# Substitutions in a minibinder against phosphoribosylglycinamide formyltransferase

The target was phosphoribosylglycinamide formyltransferase from the Bacteroidota/Chlorobiota group.

Target sequence: MKYNLALFASGSGSNVENIFNYYKGHKSISVSSVLTNNKNAYVLKRAKKLNIESFTFDSNNDESQVLSFLLSNNITHIILAGYLKLISPKLIEIYKDKILNIHPSLLPKFGGKGYYGSFVHESVINSNEKYSGITIHLVNKQYDKGKILFQKKIRVNNSDSVESLSNRIHNLEYKFYPHIIEKYILNKL

Starting binder, the first template: LSAAERAAKRARFARFLREDPDLREALGGGEEAFRLEVLPEPDPDHDTFLLIFPDGDQVILRTRQ

This is the structural model for those sequences.
Amino acid sequence: MKYNLALFASGSGSNVENIFNYYKGHKSISVSSVLTNNKNAYVLKRAKKLNIESFTFDSNNDESQVLSFLLSNNITHIILAGYLKLISPKLIEIYKDKILNIHPSLLPKFGGKGYYGSFVHESVINSNEKYSGITIHLVNKQYDKGKILFQKKIRVNNSDSVESLSNRIHNLEYKFYPHIIEKYILNKL
Amino acid sequence: LSAAERAAKRARFARFLREDPDLREALGGGEEAFRLEVLPEPDPDHDTFLLIFPDGDQVILRTRQ
């Protein structure tokens, strides 16, 4: 394939499965592999079920092995999909402008260290924020500060719980992330 | 931003949506689904848009010229 994706995840990997299904039968983009820093992550069960090659690594010690895996598999783009560790400066340089991330808030709000998964939604609700959303962006050396490609803002309903807001945000991620990845890779963004 | 520059950016966005029916559907069907505003974009190879929907939802989207 002309474009080969490596999907990085630390947990459930629901976006990994969604992205894989979107690219099934795609003529130029394929999901090549799933990489995780967590040998116990549920995404590994998803990868097995979907017949996606997986690679488990130690984020503190395995930088060379990760890079070797990516290069040997002809990975063109890195897609962060619930990956909770920083991407090394070496990987960012080699994959310059080839690393995408999605964050479940209206960056720069609720971004940075400690804001991941349900903690983002808990913080939104506890702060009585009127709005939430998703931000899809390029990864650079500055934590959550890469170029924004797409942001969708939605209203937080008075009746929203952490769980209901999380589900609404996941639905936005499923709807838009694969499209935005595609348009960026195909040089439309 | 001049009226002519704004019109050119809006025309490029209309073309962008016509070329991507799946994304257009995800955004609510087409240009009739939202009001379009042109946002500042310092990179001359890109445009940035704000889409404002009747329900108050908003989208910011950066596109390549």

All structures and outcomes here were computed, and none was checked by experiment.

## Step 1: Phe16Arg

The Phe16Arg variant was predicted to be strongly detrimental. Phe16, in the binder's first helix, had rested against target Leu189, and with arginine there the binder could not be placed reliably. Swapping an aromatic ring for a charged group probably spoiled a hydrophobic contact, so the template kept Phe16.

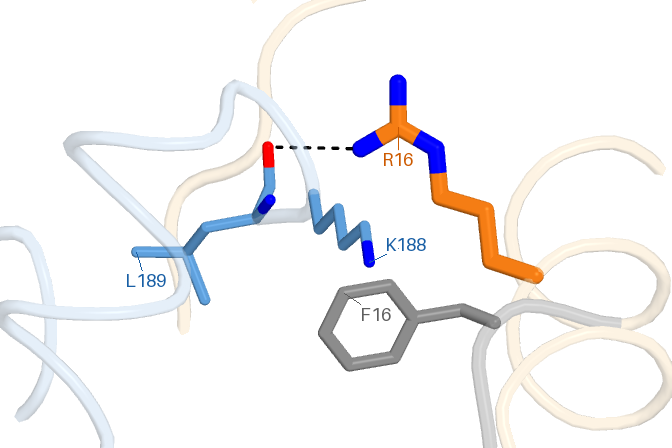
Phe16Arg near target Lys188 and Leu189, with the old side chain gray, the new one orange and target residues blue. Only one of the repeated predictions is pictured each time, with dashes for its possible hydrogen bonds; the discussion ignores those that don't recur across predictions.

## Step 2: Arg64Tyr

Following Arg64Tyr, predicted binding was sharply reduced. Arg64, on the binder's third strand, lay against target Asn187, Lys188 and Leu189 and made a backbone hydrogen bond with Lys188. Tyrosine preserved all that but lost arginine's hydrogen bond to Asn187, suggesting that packing alone was not enough here. Arginine stayed.

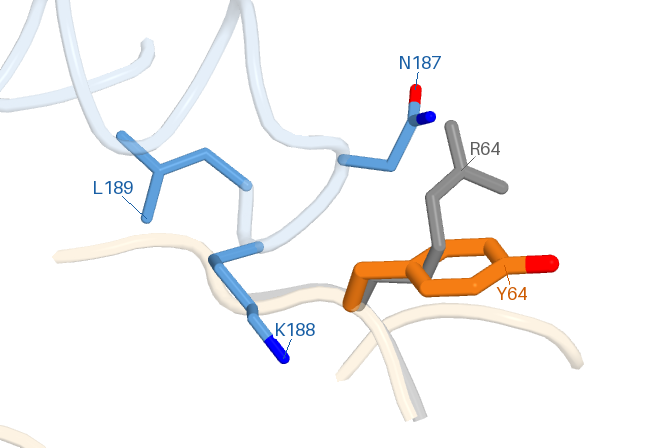
Arg64Tyr beside target Asn187, Lys188 and Leu189.

## Step 3: Lys9Ala

Introducing Lys9Ala gave an improvement in modelled binding. Neither residue at this first-helix position kept up any contact with the target, although binder Arg64 gained a hydrogen bond to the backbone of target Asn187. Alanine may have steadied the helix, but the local contacts did not explain the gain. Lys9Ala joined the template.

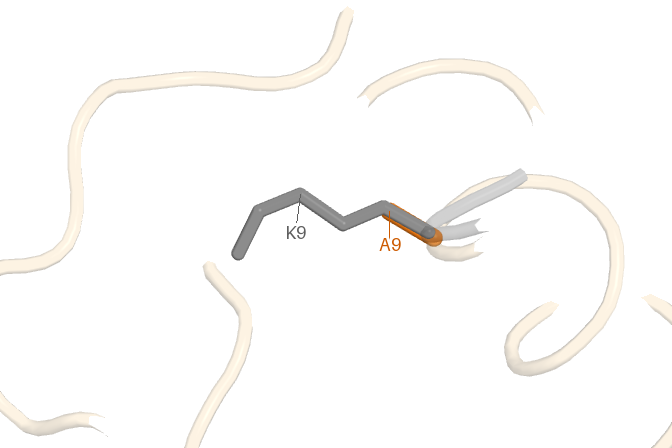
Lys9Ala, with no target residue near enough to draw.

## Step 4: Gln58Glu

For Gln58Glu, the computed verdict was beneficial. Gln58, on the binder's third strand, leaned on target Lys153 and shared a backbone hydrogen bond with it. Glutamate retained both contacts and added a salt bridge to that lysine. A complementary charge in nearly the same shape was the likely advantage, and Gln58Glu was carried forward with Lys9Ala.

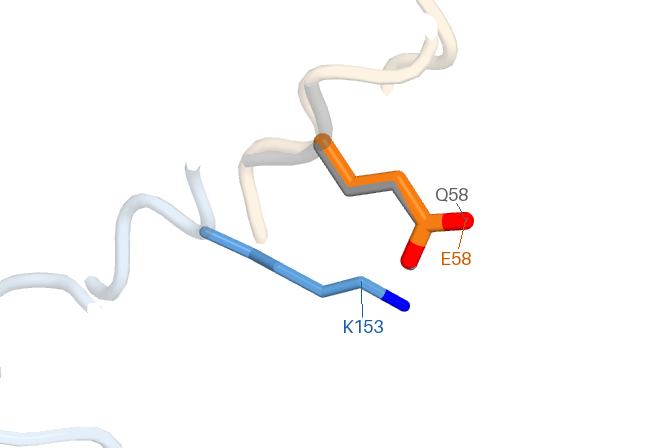
Gln58Glu next to target Lys153.

## Step 5: Leu61Ala

After Leu61Ala, predicted binding fell steeply. Leu61, on the same binder strand, had sat against target Phe150, whereas alanine only grazed Leu149 and Phe150. Binder Asp57 also stopped packing against target Lys152. A methyl group was probably too small to fill the hydrophobic space or support the strand, and the template retained leucine.

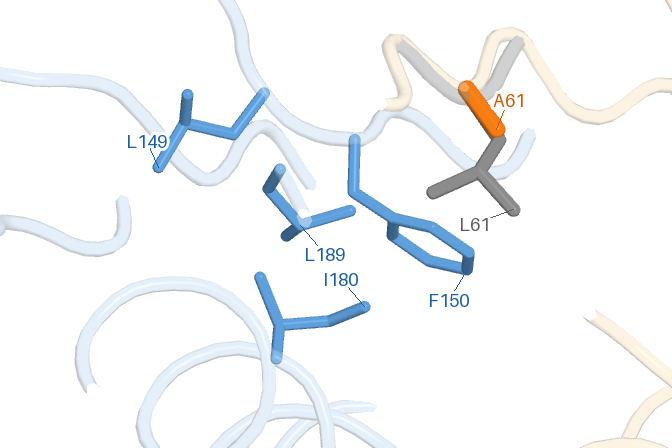
Leu61Ala with target Leu149, Phe150, Ile180 and Leu189.

## Step 6: Arg62Glu

Putting in Arg62Glu brought a large decline in expected binding. The binder's third-strand Arg62 touched target Lys147 and Leu149, despite sharing the lysine's positive charge. Glutamate formed a salt bridge with Lys147 and kept the backbone hydrogen bond to Leu149, but no longer packed against that leucine. Arginine's long side chain may have been worth more than the charge match, and it stayed.

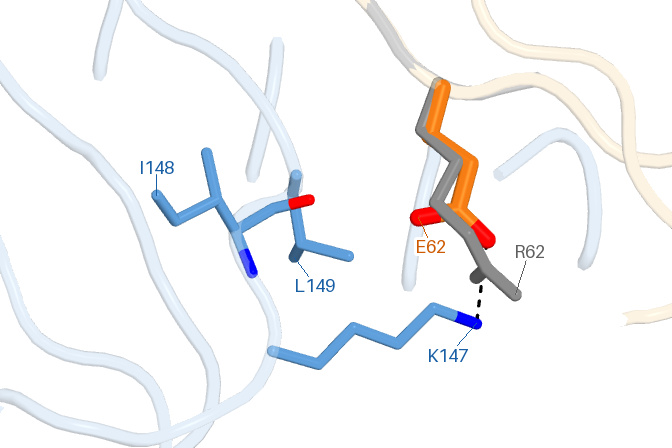
Arg62Glu alongside target Lys147, Ile148 and Leu149.

## Step 7: Glu58Phe

The Glu58Phe variant came out as highly detrimental in the prediction. Phenylalanine kept the packing and backbone bond with target Lys153 but gave up the salt bridge. Binder Asp57 lost its packing and salt bridge with target Lys152, and binder Arg62 its packing with target Leu149. New contacts, from binder Gly56 and Asp57 to target Lys153 and from binder Leu23 to target Phe176, apparently could not compensate. Glu58 remained.

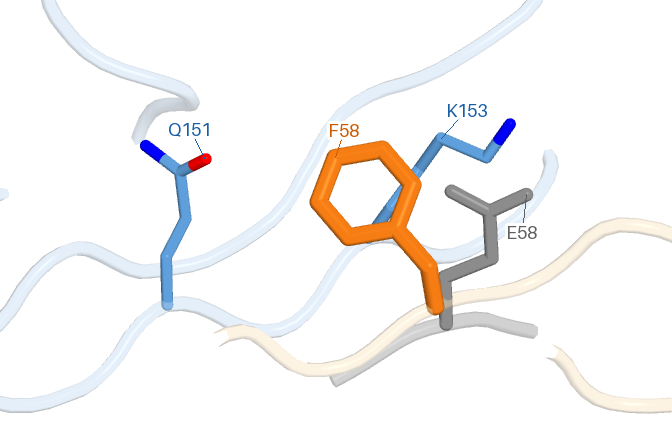
Glu58Phe near target Gln151 and Lys153.

## Step 8: Val59His

Following Val59His, modelled binding was greatly reduced. Val59, on the binder's third strand, had nestled against target Phe150 and Lys152, while the histidine variant yielded no trustworthy arrangement of the complex. A larger, more polar ring presumably fitted poorly against an aromatic group and lysine's hydrocarbon stem. The substitution was dropped.

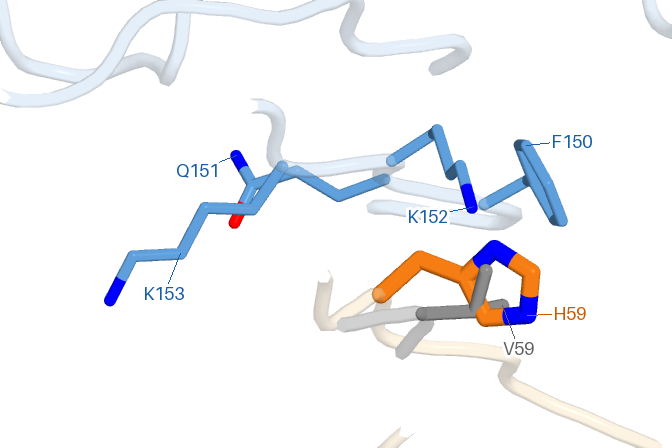
Val59His with target Phe150, Gln151, Lys152 and Lys153.

## Step 9: Val59Leu

Introducing Val59Leu produced a steep decline in predicted binding. Leucine still reached target Phe150 and Lys152, but binder Asp57 lost its packing and salt bridge with Lys152, and binder Ala26 came away from target Phe176. Taken with histidine, this suggested a tight site where hydrophobicity was insufficient without valine's compact, strand-favoring shape. The template kept Val59.

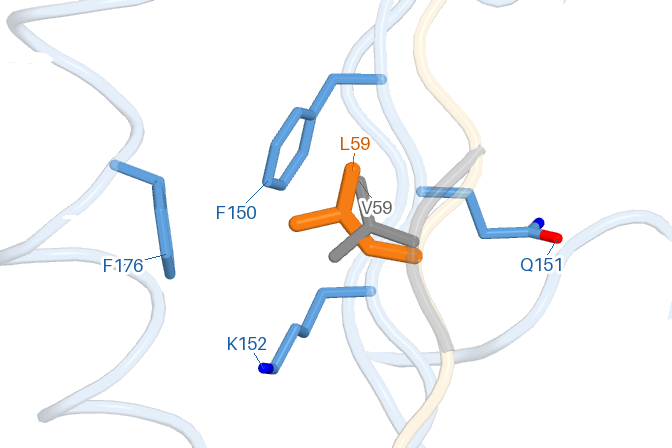
Val59Leu among target Phe150, Gln151, Lys152 and Phe176.

## Step 10: Arg64Lys

The computed effect of Arg64Lys was inconsequential. Lysine reproduced the hydrogen bond to target Asn187, the backbone bond with Lys188 and the packing along Asn187, Lys188 and Leu189. Set beside tyrosine, it implied that the position suited a long, flexible, positively charged hydrogen-bond donor. With no clear gain, Arg64 stayed.

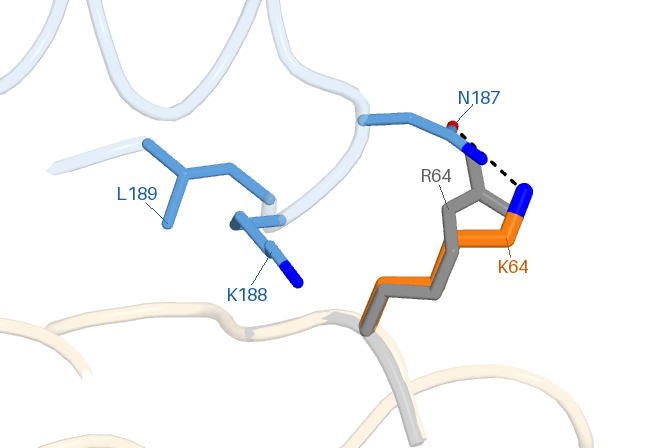
Arg64Lys beside target Asn187, Lys188 and Leu189.

## Step 11: Asp22Glu

After Asp22Glu, predicted binding was essentially unaltered. In the template, Asp22 of the binder's second helix only brushed target His179, and the longer glutamate made fuller contact. With the charge unchanged, that extra packing seemed to count for little, and aspartate was retained.

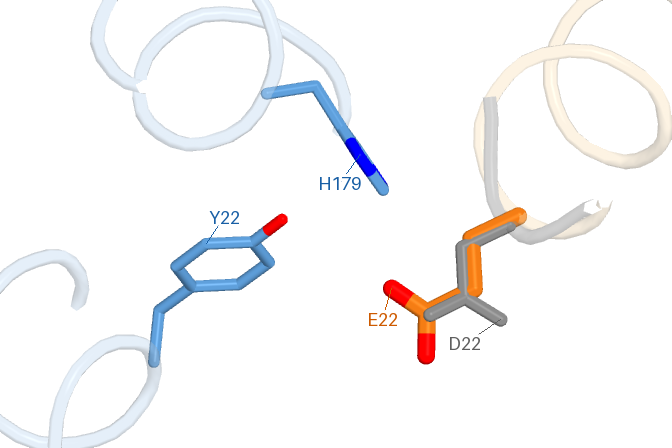
Asp22Glu near target Tyr22 and His179.

## Step 12: Asp57Trp

Putting in Asp57Trp led to a severe decline in modelled binding. Asp57, on the binder's third strand, had contacted target Lys152 and Ile154 and formed a salt bridge with the lysine. No dependable binding mode emerged with tryptophan. Lost charge, added bulk or both could have been responsible, and the template was left alone.

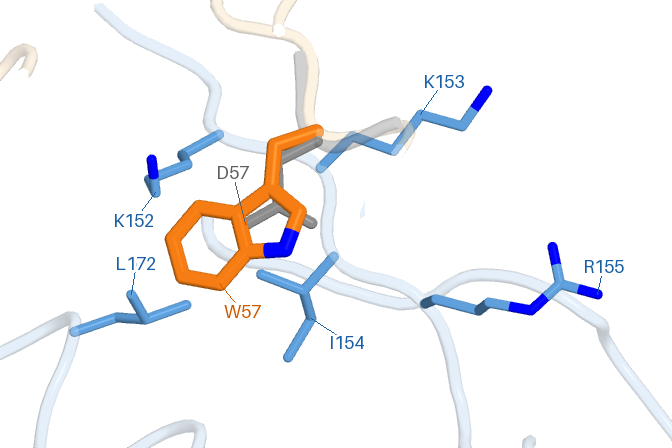
Asp57Trp with target Lys152, Lys153, Ile154, Arg155 and Leu172.

## Step 13: Glu58Arg

For Glu58Arg, the predicted verdict was strongly detrimental. Arginine still lay against target Lys153 and held the backbone hydrogen bond, but the salt bridge disappeared. A positive side chain was probably also unwelcome along this lysine-rich target strand. The template kept glutamate.

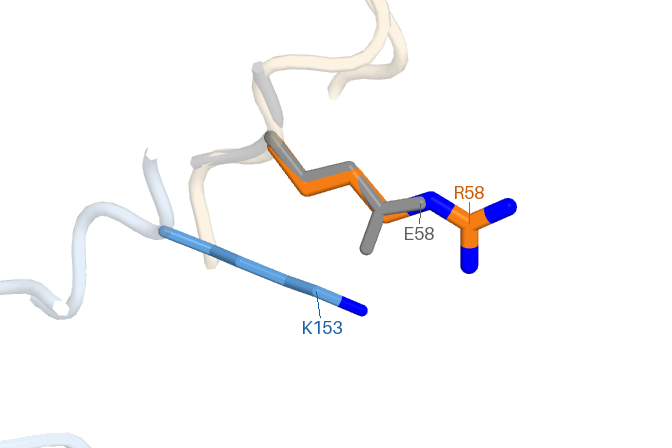
Glu58Arg next to target Lys153.

## Step 14: Asp20Glu

Following Asp20Glu, predicted binding was enhanced. Asp20, in the loop between the binder's first two helices, had packed against target Lys183 and formed a salt bridge with it. Glutamate, one methylene longer, did both with Lys183 and Lys188, which plausibly explained the gain.

Nearby, binder Phe16 picked up contact with target Lys188, and binder Asp22 hydrogen-bonded to target Tyr22 and settled against His179. Binder Leu27 and Leu61 lost their packing with target Phe176 and Phe150, respectively. Asp20Glu entered the template.

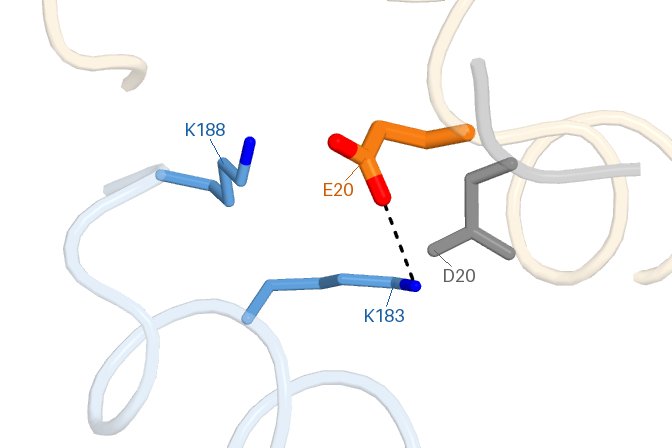
Asp20Glu with target Lys183 and Lys188.

## Step 15: Glu58Tyr

Introducing Glu58Tyr gave a decline in expected binding. Tyrosine kept the packing and backbone bond with target Lys153 and added packing and a hydrogen bond with Gln151, while binder Gly56 and Asp57 gained contacts with Lys153. However, the salt bridges from binder positions 57 and 58 to target Lys152 and Lys153 were gone. The Gln151 contacts may have made this less costly than phenylalanine or arginine, but Glu58 stayed.

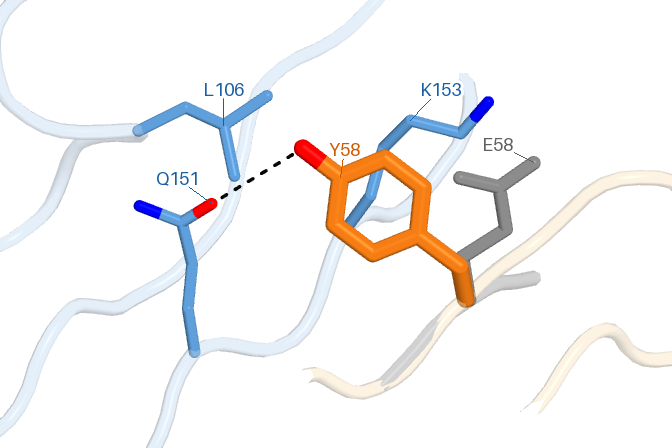
Glu58Tyr near target Leu106, Gln151 and Lys153.

## The best design and what the predictions favored

The best design was Lys9Ala/Asp20Glu/Gln58Glu. It was predicted to bind far better than the start, with a confidently modelled interface.

Its sequence: LSAAERAAARARFARFLREEPDLREALGGGEEAFRLEVLPEPDPDHDTFLLIFPDGDEVILRTRQ

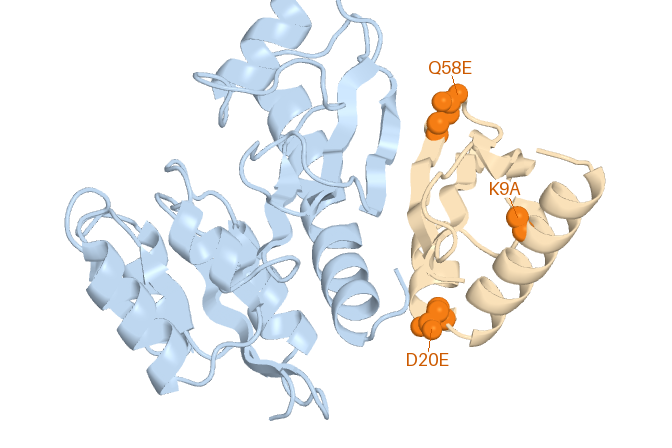
The whole final complex, with the target pale blue, the binder pale orange and the side chains changed by Lys9Ala/Asp20Glu/Gln58Glu as orange spheres.

The predictions favored a binder strand running along the target's strand, with backbone hydrogen bonds from binder positions 58, 60 and 62 to target Lys153, Gln151 and Leu149, and another from position 64 to the target's loop residue Lys188. Around that frame they favored acidic binder residues within reach of target lysines: Asp57 for Lys152, Glu58 for Lys153, and Glu20 for Lys183 and Lys188.

The preferred nonpolar binder residues were Phe16 against target Leu189 and a compact Val59 against target Phe150. Leucine was much preferred to alanine at binder position 61, though its Phe150 contact was absent from the best design, hinting at a role in the fold. Binder position 62 did better with arginine, 64 accepted arginine or lysine, and 22 accepted either acid. Away from the interface, position 9 favored alanine over lysine.

The changes to avoid in the binder, by these predictions, were arginine at 16, aromatics in place of the acids at 57 and 58, positive charge at 58, larger side chains at 59, truncation at 61 and tyrosine at 64. Glutamate at 62 belonged with them, even though it made a new salt bridge.